The target is ThiS, the thiamine biosynthesis protein from Aquabacterium, a small sulfur carrier with a ubiquitin-like fold; the sequence shown may be one domain of it. The binder is an antibody Fv, with heavy-chain residues marked H: and light-chain residues L:, and every residue is numbered sequentially along the chain shown. All structures and binding effects described here were computed, not measured, so whether any of these designs really binds is unknown.

Target: MPASAGGRHPFTRQDHVMSHSDELTIHTDRGPLTLRAGSTLADAVDLVLAGTDRDPASVATAVNGGFVPRDARARHVLADGDAVLCFSPITGG
Starting design: VH: EVQLQQSGAELVKPGASVKLSCKASGYTSDDYTIYWVKQRPGQGPEWIGEIYFGDGETKFNEKFKSKATLTVDKSSSTAYIQLSSLTSEDSAVYYCSSGNEKLRFAPIFYYWGQGTTLTVSS VL: DVVMTQTPKFLLVSAGDRVTITCKASQSIYKNLAWYQQKPGQSPKLLIYYLSSRATGVPDRFTGSGYGTDFTFTISAVQAEDLAVYFCQQYRKRPFTFGGGTKLEIK

In the starting model, the antibody sat across a helical stretch of the target (Asp43 to Leu49), the loop that follows it (Ala50 to Asp55) and the neighboring strand (Gly31 to Arg36). The heavy chain contributed through CDR-H3. H:Phe105 lay against target Arg30, Gly31, Leu33 and Val48, H:Pro107 covered Ala50, and H:Lys102 reached out to Glu23 and Thr34.

The light chain handled the more polar side. L:Lys31 formed a salt bridge with target Asp43, and L:Tyr50 bonded to the same residue. L:Tyr30 engaged Asp55 and Pro56, while CDR-L3, from L:Tyr91 to L:Phe96, followed the target loop. Each round below was compared with the parent, meaning the best design up to that point.

## Round 1: L:Arg92Gln

This substitution fell in the middle of CDR-L3. In the parent, L:Arg92 packed against target Leu49, and its side chain hydrogen-bonded to the backbone of Arg54. Its own backbone paired with the backbones of Gly51 and Thr52.

The change was predicted to be tolerated, with affinity about the same, and the parent stayed in place. L:Gln92 kept the side-chain bond to Arg54 and the backbone pairing, which now extended to Asp53, but gave up the packing on Leu49. Glutamine is also long and polar, which probably explains why so little changed.

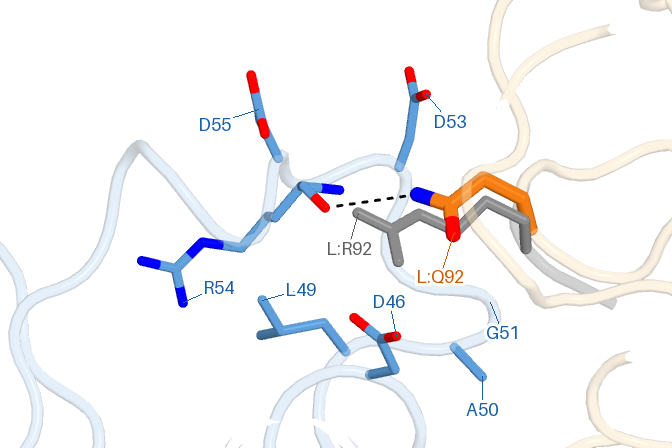
L:Arg92Gln beside target Asp46, Leu49, Ala50, Gly51, Asp53, Arg54 and Asp55, with the old side chain in gray, the new one in orange and target residues in blue. Here and below, any dashes link polar atoms that lie close in one sampled model; the text goes by what most predictions agree on, which may be fewer bonds.

## Round 2: H:Ala106Val

H:Ala106 sits in CDR-H3 between two residues that touch the target, H:Phe105 and H:Pro107. The alanine itself made no steady contact.

Predicted affinity increased by a large margin, and the valine variant became the parent. H:Val106 packed on target Leu47. Some light-chain contacts dropped out of the model, including the packing of L:Asn32 on Ala50 and of L:Lys93 on Asp53. A larger nonpolar side chain meeting a leucine is the likely source of the gain.

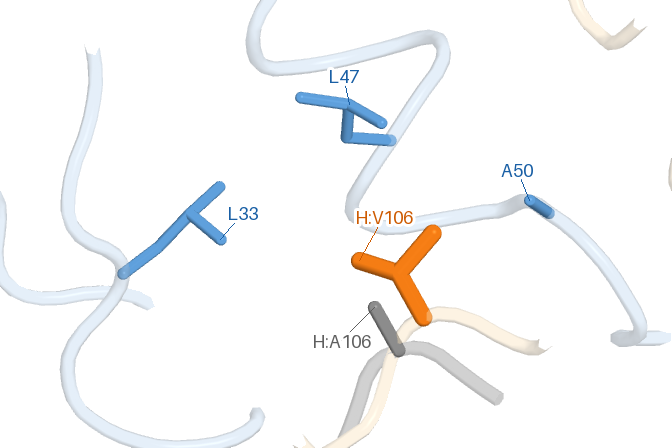
H:Ala106Val with target Leu33, Leu47 and Ala50.

## Round 3: H:Lys102Leu + H:Pro107Lys + L:Leu51Thr + L:Arg94Tyr

Four substitutions came together here. H:Lys102 held a salt bridge with target Glu23, and also packed on Thr34 and paired with it backbone to backbone. H:Pro107 packed on Ala50, and the side chain of L:Arg94 hydrogen-bonded to the backbone of Gly51. L:Leu51, in CDR-L2, had no steady contact.

The combination was predicted to be badly damaging, and the parent was kept. H:Leu102 retained only a hydrogen bond from its backbone to Thr34. H:Lys107 and L:Tyr94 both packed on Gly51, while L:Thr51 still touched nothing steadily. L:Tyr91 lost its packing on Ala50 and its backbone pairing with Gly51, and L:Phe96 came off Gly51. The loss can't be assigned to any one of the four from this round alone.

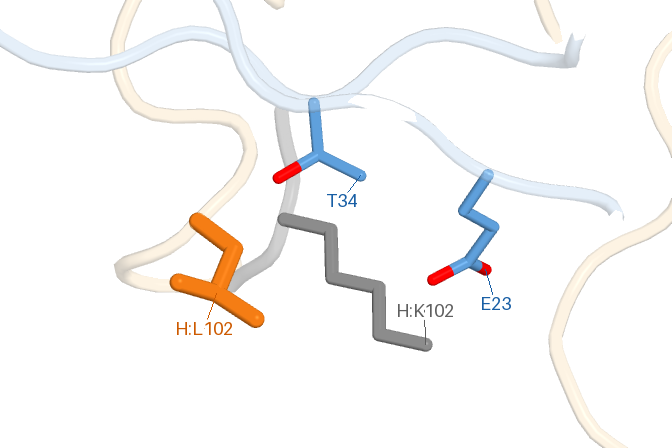
H:Lys102Leu with target Glu23 and Thr34.

## Round 4: H:Lys102Leu

The same lysine-to-leucine change was now made alone, in CDR-H3, where H:Lys102 still bridged to target Glu23 and contacted Thr34.

Predicted affinity decreased plainly, so the parent was unchanged. H:Leu102 made only marginal contact with Pro32, Leu33 and Thr34. L:Lys93 gained a salt bridge with Asp53, but L:Tyr30 lost its hydrogen bond to Asp55. Leucine has no charge to offer Glu23, and that is the probable cost.

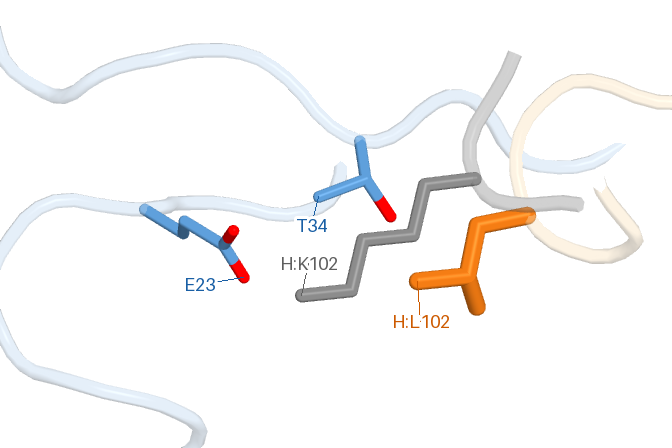
H:Lys102Leu, as a lone substitution, with target Glu23 and Thr34.

## Round 5: L:Arg94Tyr

This round isolated another earlier change. L:Arg94 lies toward the end of CDR-L3, where its side chain hydrogen-bonded to the backbone of target Gly51.

On its own, the substitution was predicted to be strongly damaging, and it was not carried forward. L:Tyr94 packed on Gly51 without that hydrogen bond. Nearby, L:Arg92 regained packing on Leu49 and backbone pairing with Thr52. The lost polar link may matter, but the contacts don't account for so large a drop.

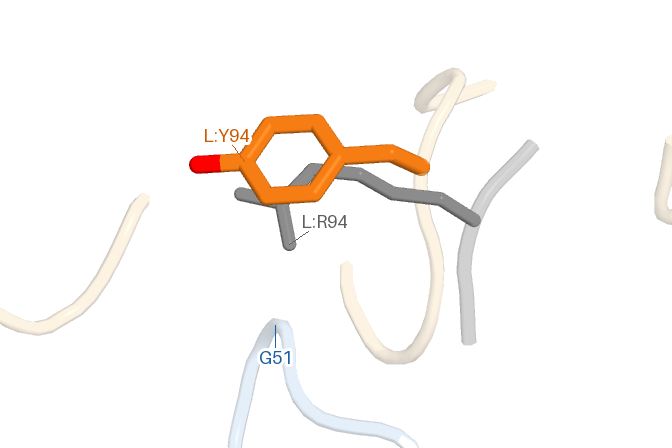
L:Arg94Tyr with target Gly51.

## Round 6: H:Lys102Ser + H:Phe105Trp + L:Leu51Arg + L:Arg92His

Here the parent's H:Lys102 contacted target Glu23 and Thr34, and H:Phe105 packed on Arg30, Gly31, Leu33 and Val48. L:Arg92 used its side chain to bond to the backbones of Leu49 and Arg54, and its backbone to pair with Gly51. L:Leu51 was again without a steady contact.

The set was predicted to be far worse than the parent, which remained. The whole pose shifted. H:Ser102 only grazed the strand, whereas H:Trp105 kept the phenylalanine's contacts and added Pro32 and the backbone of Leu47. L:His92 packed on Asp53 and kept backbone pairing along the loop, and L:Arg51 made no steady contact. With four changes and a moved pose, no single cause can be named.

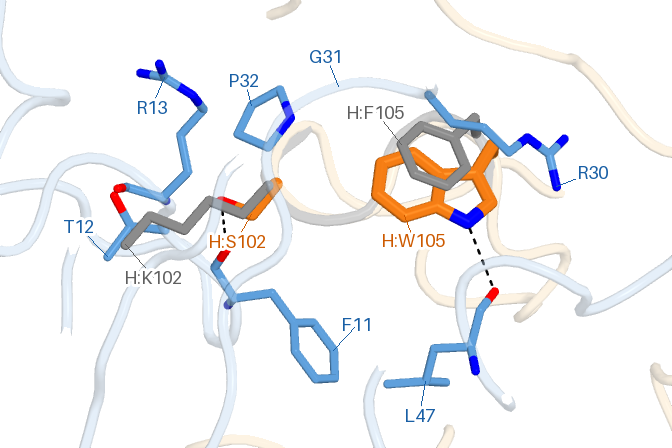
H:Phe105Trp and H:Lys102Ser, the old binder laid onto the new pose, with target Phe11, Thr12, Arg13, Arg30, Gly31, Pro32 and Leu47.

## Round 7: L:Arg92Tyr

Position 92 of the light chain was tested again, this time with an aromatic residue and nothing else altered. The arginine's side-chain bonds to the backbones of target Leu49 and Arg54 were at stake, along with its backbone pairing with Gly51.

A large decrease in predicted affinity followed, leaving the parent as it was. L:Tyr92 packed on Asp53 and Arg54 and kept backbone pairing with Gly51 and Asp53, but the side-chain hydrogen bonds were gone. A bulky aromatic ring is probably a poorer fit here than a slender polar chain such as arginine or glutamine.

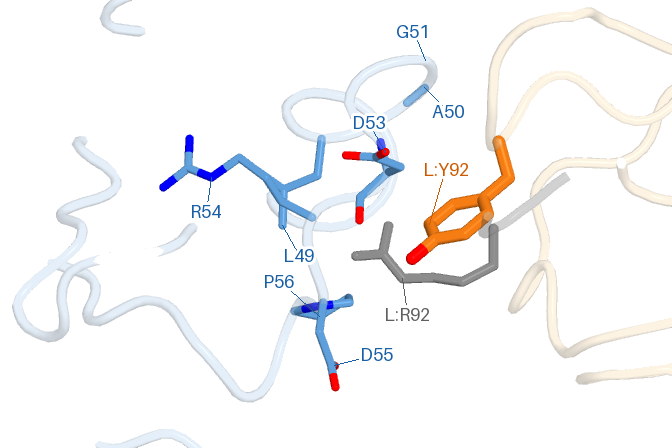
L:Arg92Tyr with target Leu49, Ala50, Gly51, Asp53, Arg54, Asp55 and Pro56.

## Round 8: H:Pro107Ile

H:Pro107, near the end of CDR-H3, packed on target Ala50 at the start of the loop. Isoleucine is also nonpolar, but it is shaped differently and lacks proline's rigid ring.

The swap was predicted to be severely damaging, and the parent held. The model could not place the variant reliably on the target, so there are no trustworthy new contacts to explain the result.

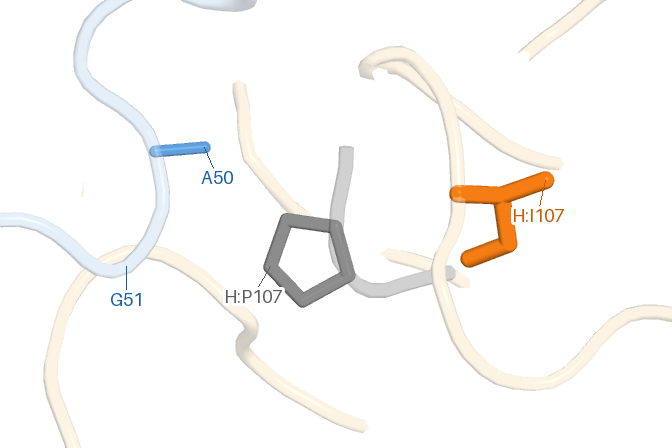
H:Pro107Ile, the variant laid onto the earlier design's pose, with target Ala50 and Gly51.

## Round 9: H:Leu103Phe + L:Tyr30Lys + L:Leu51Pro + L:Tyr91Lys

H:Leu103 made slight contact with target Leu33 and Thr34. L:Tyr30, in CDR-L1, bonded to Asp55 and packed on Asp55 and Pro56. L:Tyr91 packed on Ala50 and paired with the backbone of Gly51, while L:Leu51 was idle.

Together these were predicted to reduce affinity greatly, and none was kept. Again the modelled placement was too uncertain to read contacts from. The round removed both tyrosines at once, so their separate contributions remain unknown.

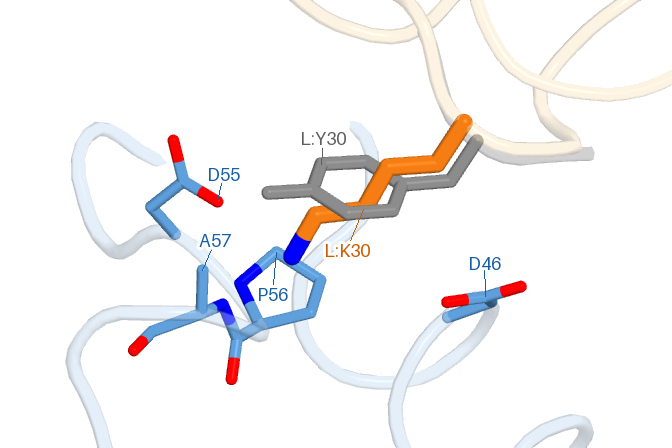
L:Tyr30Lys, the variant laid onto the earlier design's pose, with target Asp46, Asp55, Pro56 and Ala57.

## Round 10: H:Lys102Trp

This was another lone substitution at H:Lys102, the CDR-H3 residue that bridged to target Glu23 and contacted Thr34.

It was predicted to be heavily damaging, and the parent did not change. H:Trp102 packed instead on Pro10, Phe11 and Arg13, in the target's N-terminal segment. As with leucine, the charge that met Glu23 was gone, and the new packing evidently did not make up for it in the prediction.

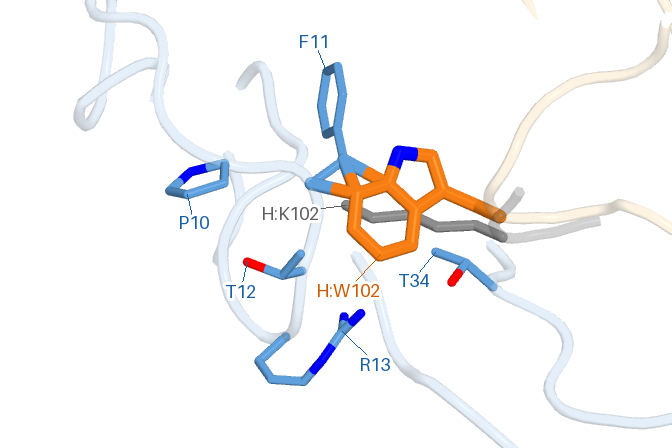
H:Lys102Trp, the old binder laid onto the new pose, with target Pro10, Phe11, Thr12, Arg13 and Thr34.

## Round 11: L:Ser53Trp

L:Ser53 lies in CDR-L2, facing the target strand, and hydrogen-bonded to Arg36. Tryptophan exchanges that small polar group for a large aromatic one.

The substitution was predicted to be advantageous, a plain gain, and it became part of the parent. L:Trp53 packed on Leu35, Arg36 and Leu47, and the backbone of neighboring L:Arg54 picked up a hydrogen bond to Arg36. The broad nonpolar surface set against two leucines is the likely benefit.

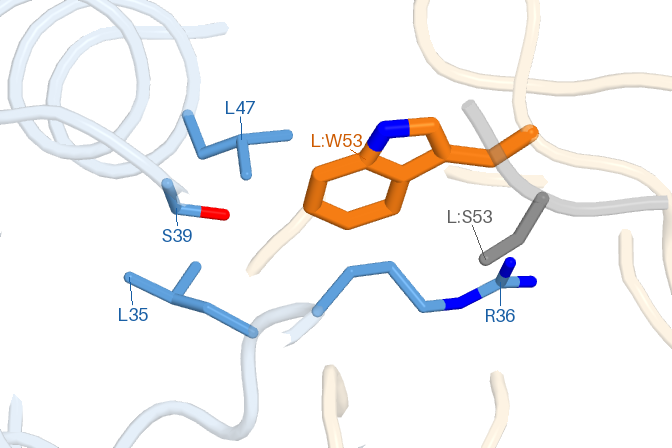
L:Ser53Trp, the old binder laid onto the new pose, with target Leu35, Arg36, Ser39 and Leu47.

## Round 12: H:Thr28Leu + H:Lys102Gln + L:Asn32Val + L:Tyr49Asp

H:Thr28, in CDR-H1, had no steady contact. H:Lys102 kept its bridge to target Glu23 and its contacts with Thr34. L:Asn32, in CDR-L1, used its side chain to bond to the backbone of Asp46, and framework residue L:Tyr49 lightly touched Arg36.

Predicted affinity increased plainly for the set, and all four substitutions entered the parent. Yet H:Gln102 only brushed Pro32, and neither H:Leu28 nor L:Asp49 made a steady contact. L:Val32 packed on Asp46, joined there by L:Tyr30. These contacts do not readily explain the improvement, and no member of the set can claim it.

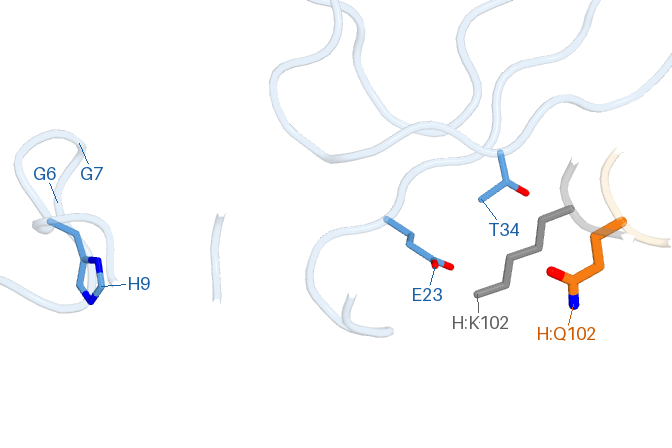
H:Lys102Gln with target Gly6, Gly7, His9, Glu23 and Thr34.

## Round 13: H:Phe105Leu + H:Pro107Ile + L:Tyr30Asp + L:Lys31Arg

The parent's H:Phe105 packed on target Arg30, Leu33 and Val48, and H:Pro107 on Ala50. L:Tyr30 lay against Asp46, Asp55 and Pro56 and bonded to Asp55. L:Lys31 formed its salt bridge with Asp43.

The group was predicted to be damaging, and the parent was retained. The pose shifted, and H:Leu105 and H:Ile107 lost steady contact, as did H:Leu103 with Leu33. L:Asp30 ended up near Asp46, a pairing of like charges that may have contributed. L:Arg31 preserved the bridge to Asp43.

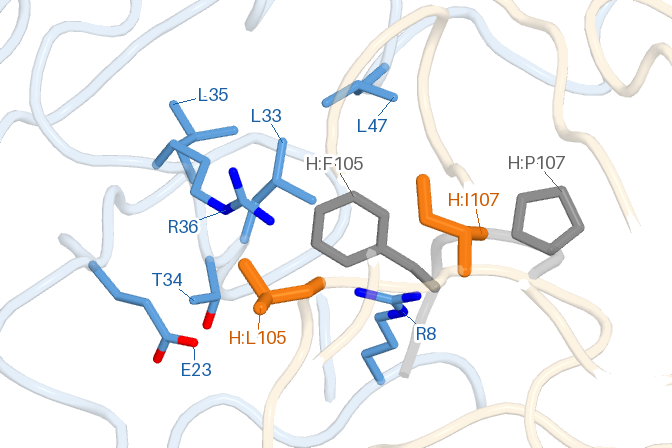
H:Phe105Leu and H:Pro107Ile, the old binder laid onto the new pose, with target Arg8, Glu23, Leu33, Thr34, Leu35, Arg36 and Leu47.

## Round 14: L:Arg92Lys

In this parent, the side chain of L:Arg92 bonded to the backbones of target Leu49, Thr52 and Arg54, while its backbone paired with Gly51.

Predicted affinity was essentially unchanged, and the parent stood. Although the pose shifted, L:Lys92 kept the pairing with Gly51 and formed a salt bridge with Asp55. That new charge pair probably offset the lost side-chain hydrogen bonds.

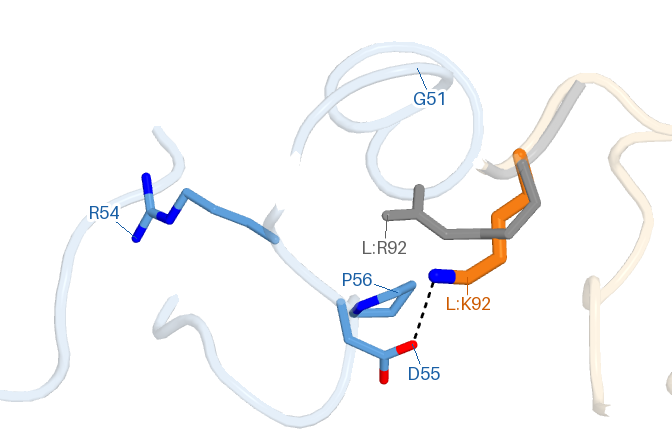
L:Arg92Lys, the old binder laid onto the new pose, with target Gly51, Arg54, Asp55 and Pro56.

## Round 15: L:Lys31Arg

L:Lys31, in CDR-L1, bridged to target Asp43 on the helix. Arginine carries the same positive charge on a larger end group.

The exchange was predicted to be neutral, so the parent was not replaced. L:Arg31 made the same salt bridge, which fits the idea that positive charge is what counts here.

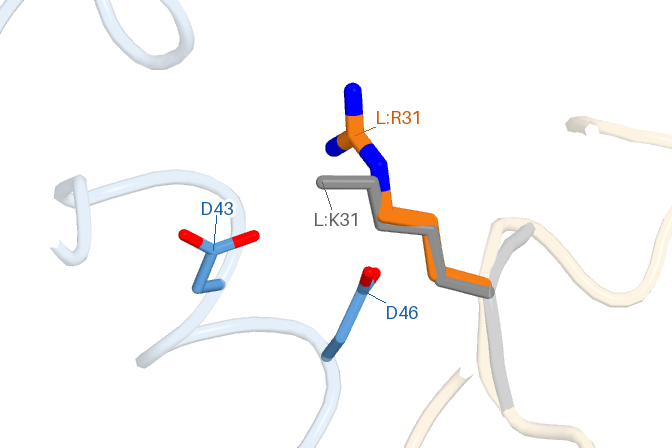
L:Lys31Arg with target Asp43 and Asp46.

## The final design and what the target wants

The best design was the parent that emerged from round 12. It carries H:Thr28Leu, H:Lys102Gln, H:Ala106Val, L:Asn32Val, L:Tyr49Asp and L:Ser53Trp, and its predicted affinity is far higher than that of the starting design.

Final design: VH: EVQLQQSGAELVKPGASVKLSCKASGYLSDDYTIYWVKQRPGQGPEWIGEIYFGDGETKFNEKFKSKATLTVDKSSSTAYIQLSSLTSEDSAVYYCSSGNEQLRFVPIFYYWGQGTTLTVSS VL: DVVMTQTPKFLLVSAGDRVTITCKASQSIYKVLAWYQQKPGQSPKLLIDYLSWRATGVPDRFTGSGYGTDFTFTISAVQAEDLAVYFCQQYRKRPFTFGGGTKLEIK

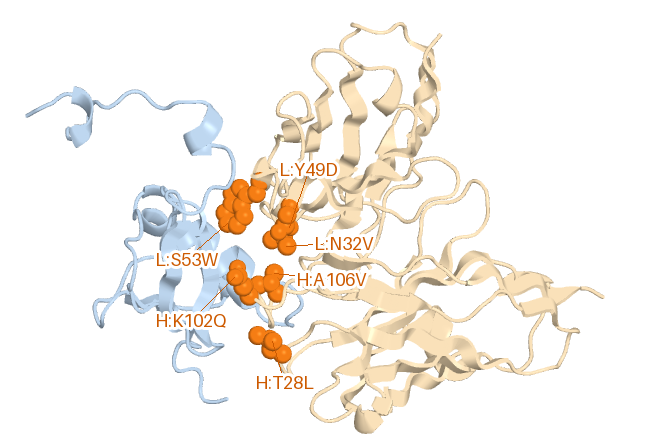
The whole final complex, with the target in pale blue, the binder in pale orange and the side chains that differ from the start as orange spheres.

The predictions favor nonpolar bulk around target Leu47, from H:Val106 on one side and L:Trp53 on the other; both gains came from lone substitutions. H:Pro107 should stay, since isoleucine alone was strongly damaging. H:Phe105 is best kept for its packing on Leu33 and Val48, though its replacements were tried only in groups.

Along the acidic helix and loop, position L:31 wants a positive charge facing Asp43, and lysine or arginine will do. L:92 accepts long, polar side chains (arginine, glutamine or lysine), but tyrosine should be avoided. L:94 should remain arginine, as tyrosine was harmful even alone. L:Tyr30 and L:Tyr91 are sensible to keep, with the caution that their replacements failed only in company.

H:102 is less settled. Leucine and tryptophan each hurt when they replaced lysine alone, yet glutamine was accepted within a successful group. Its separate effect, like that of L:Asn32Val, remains to be tested.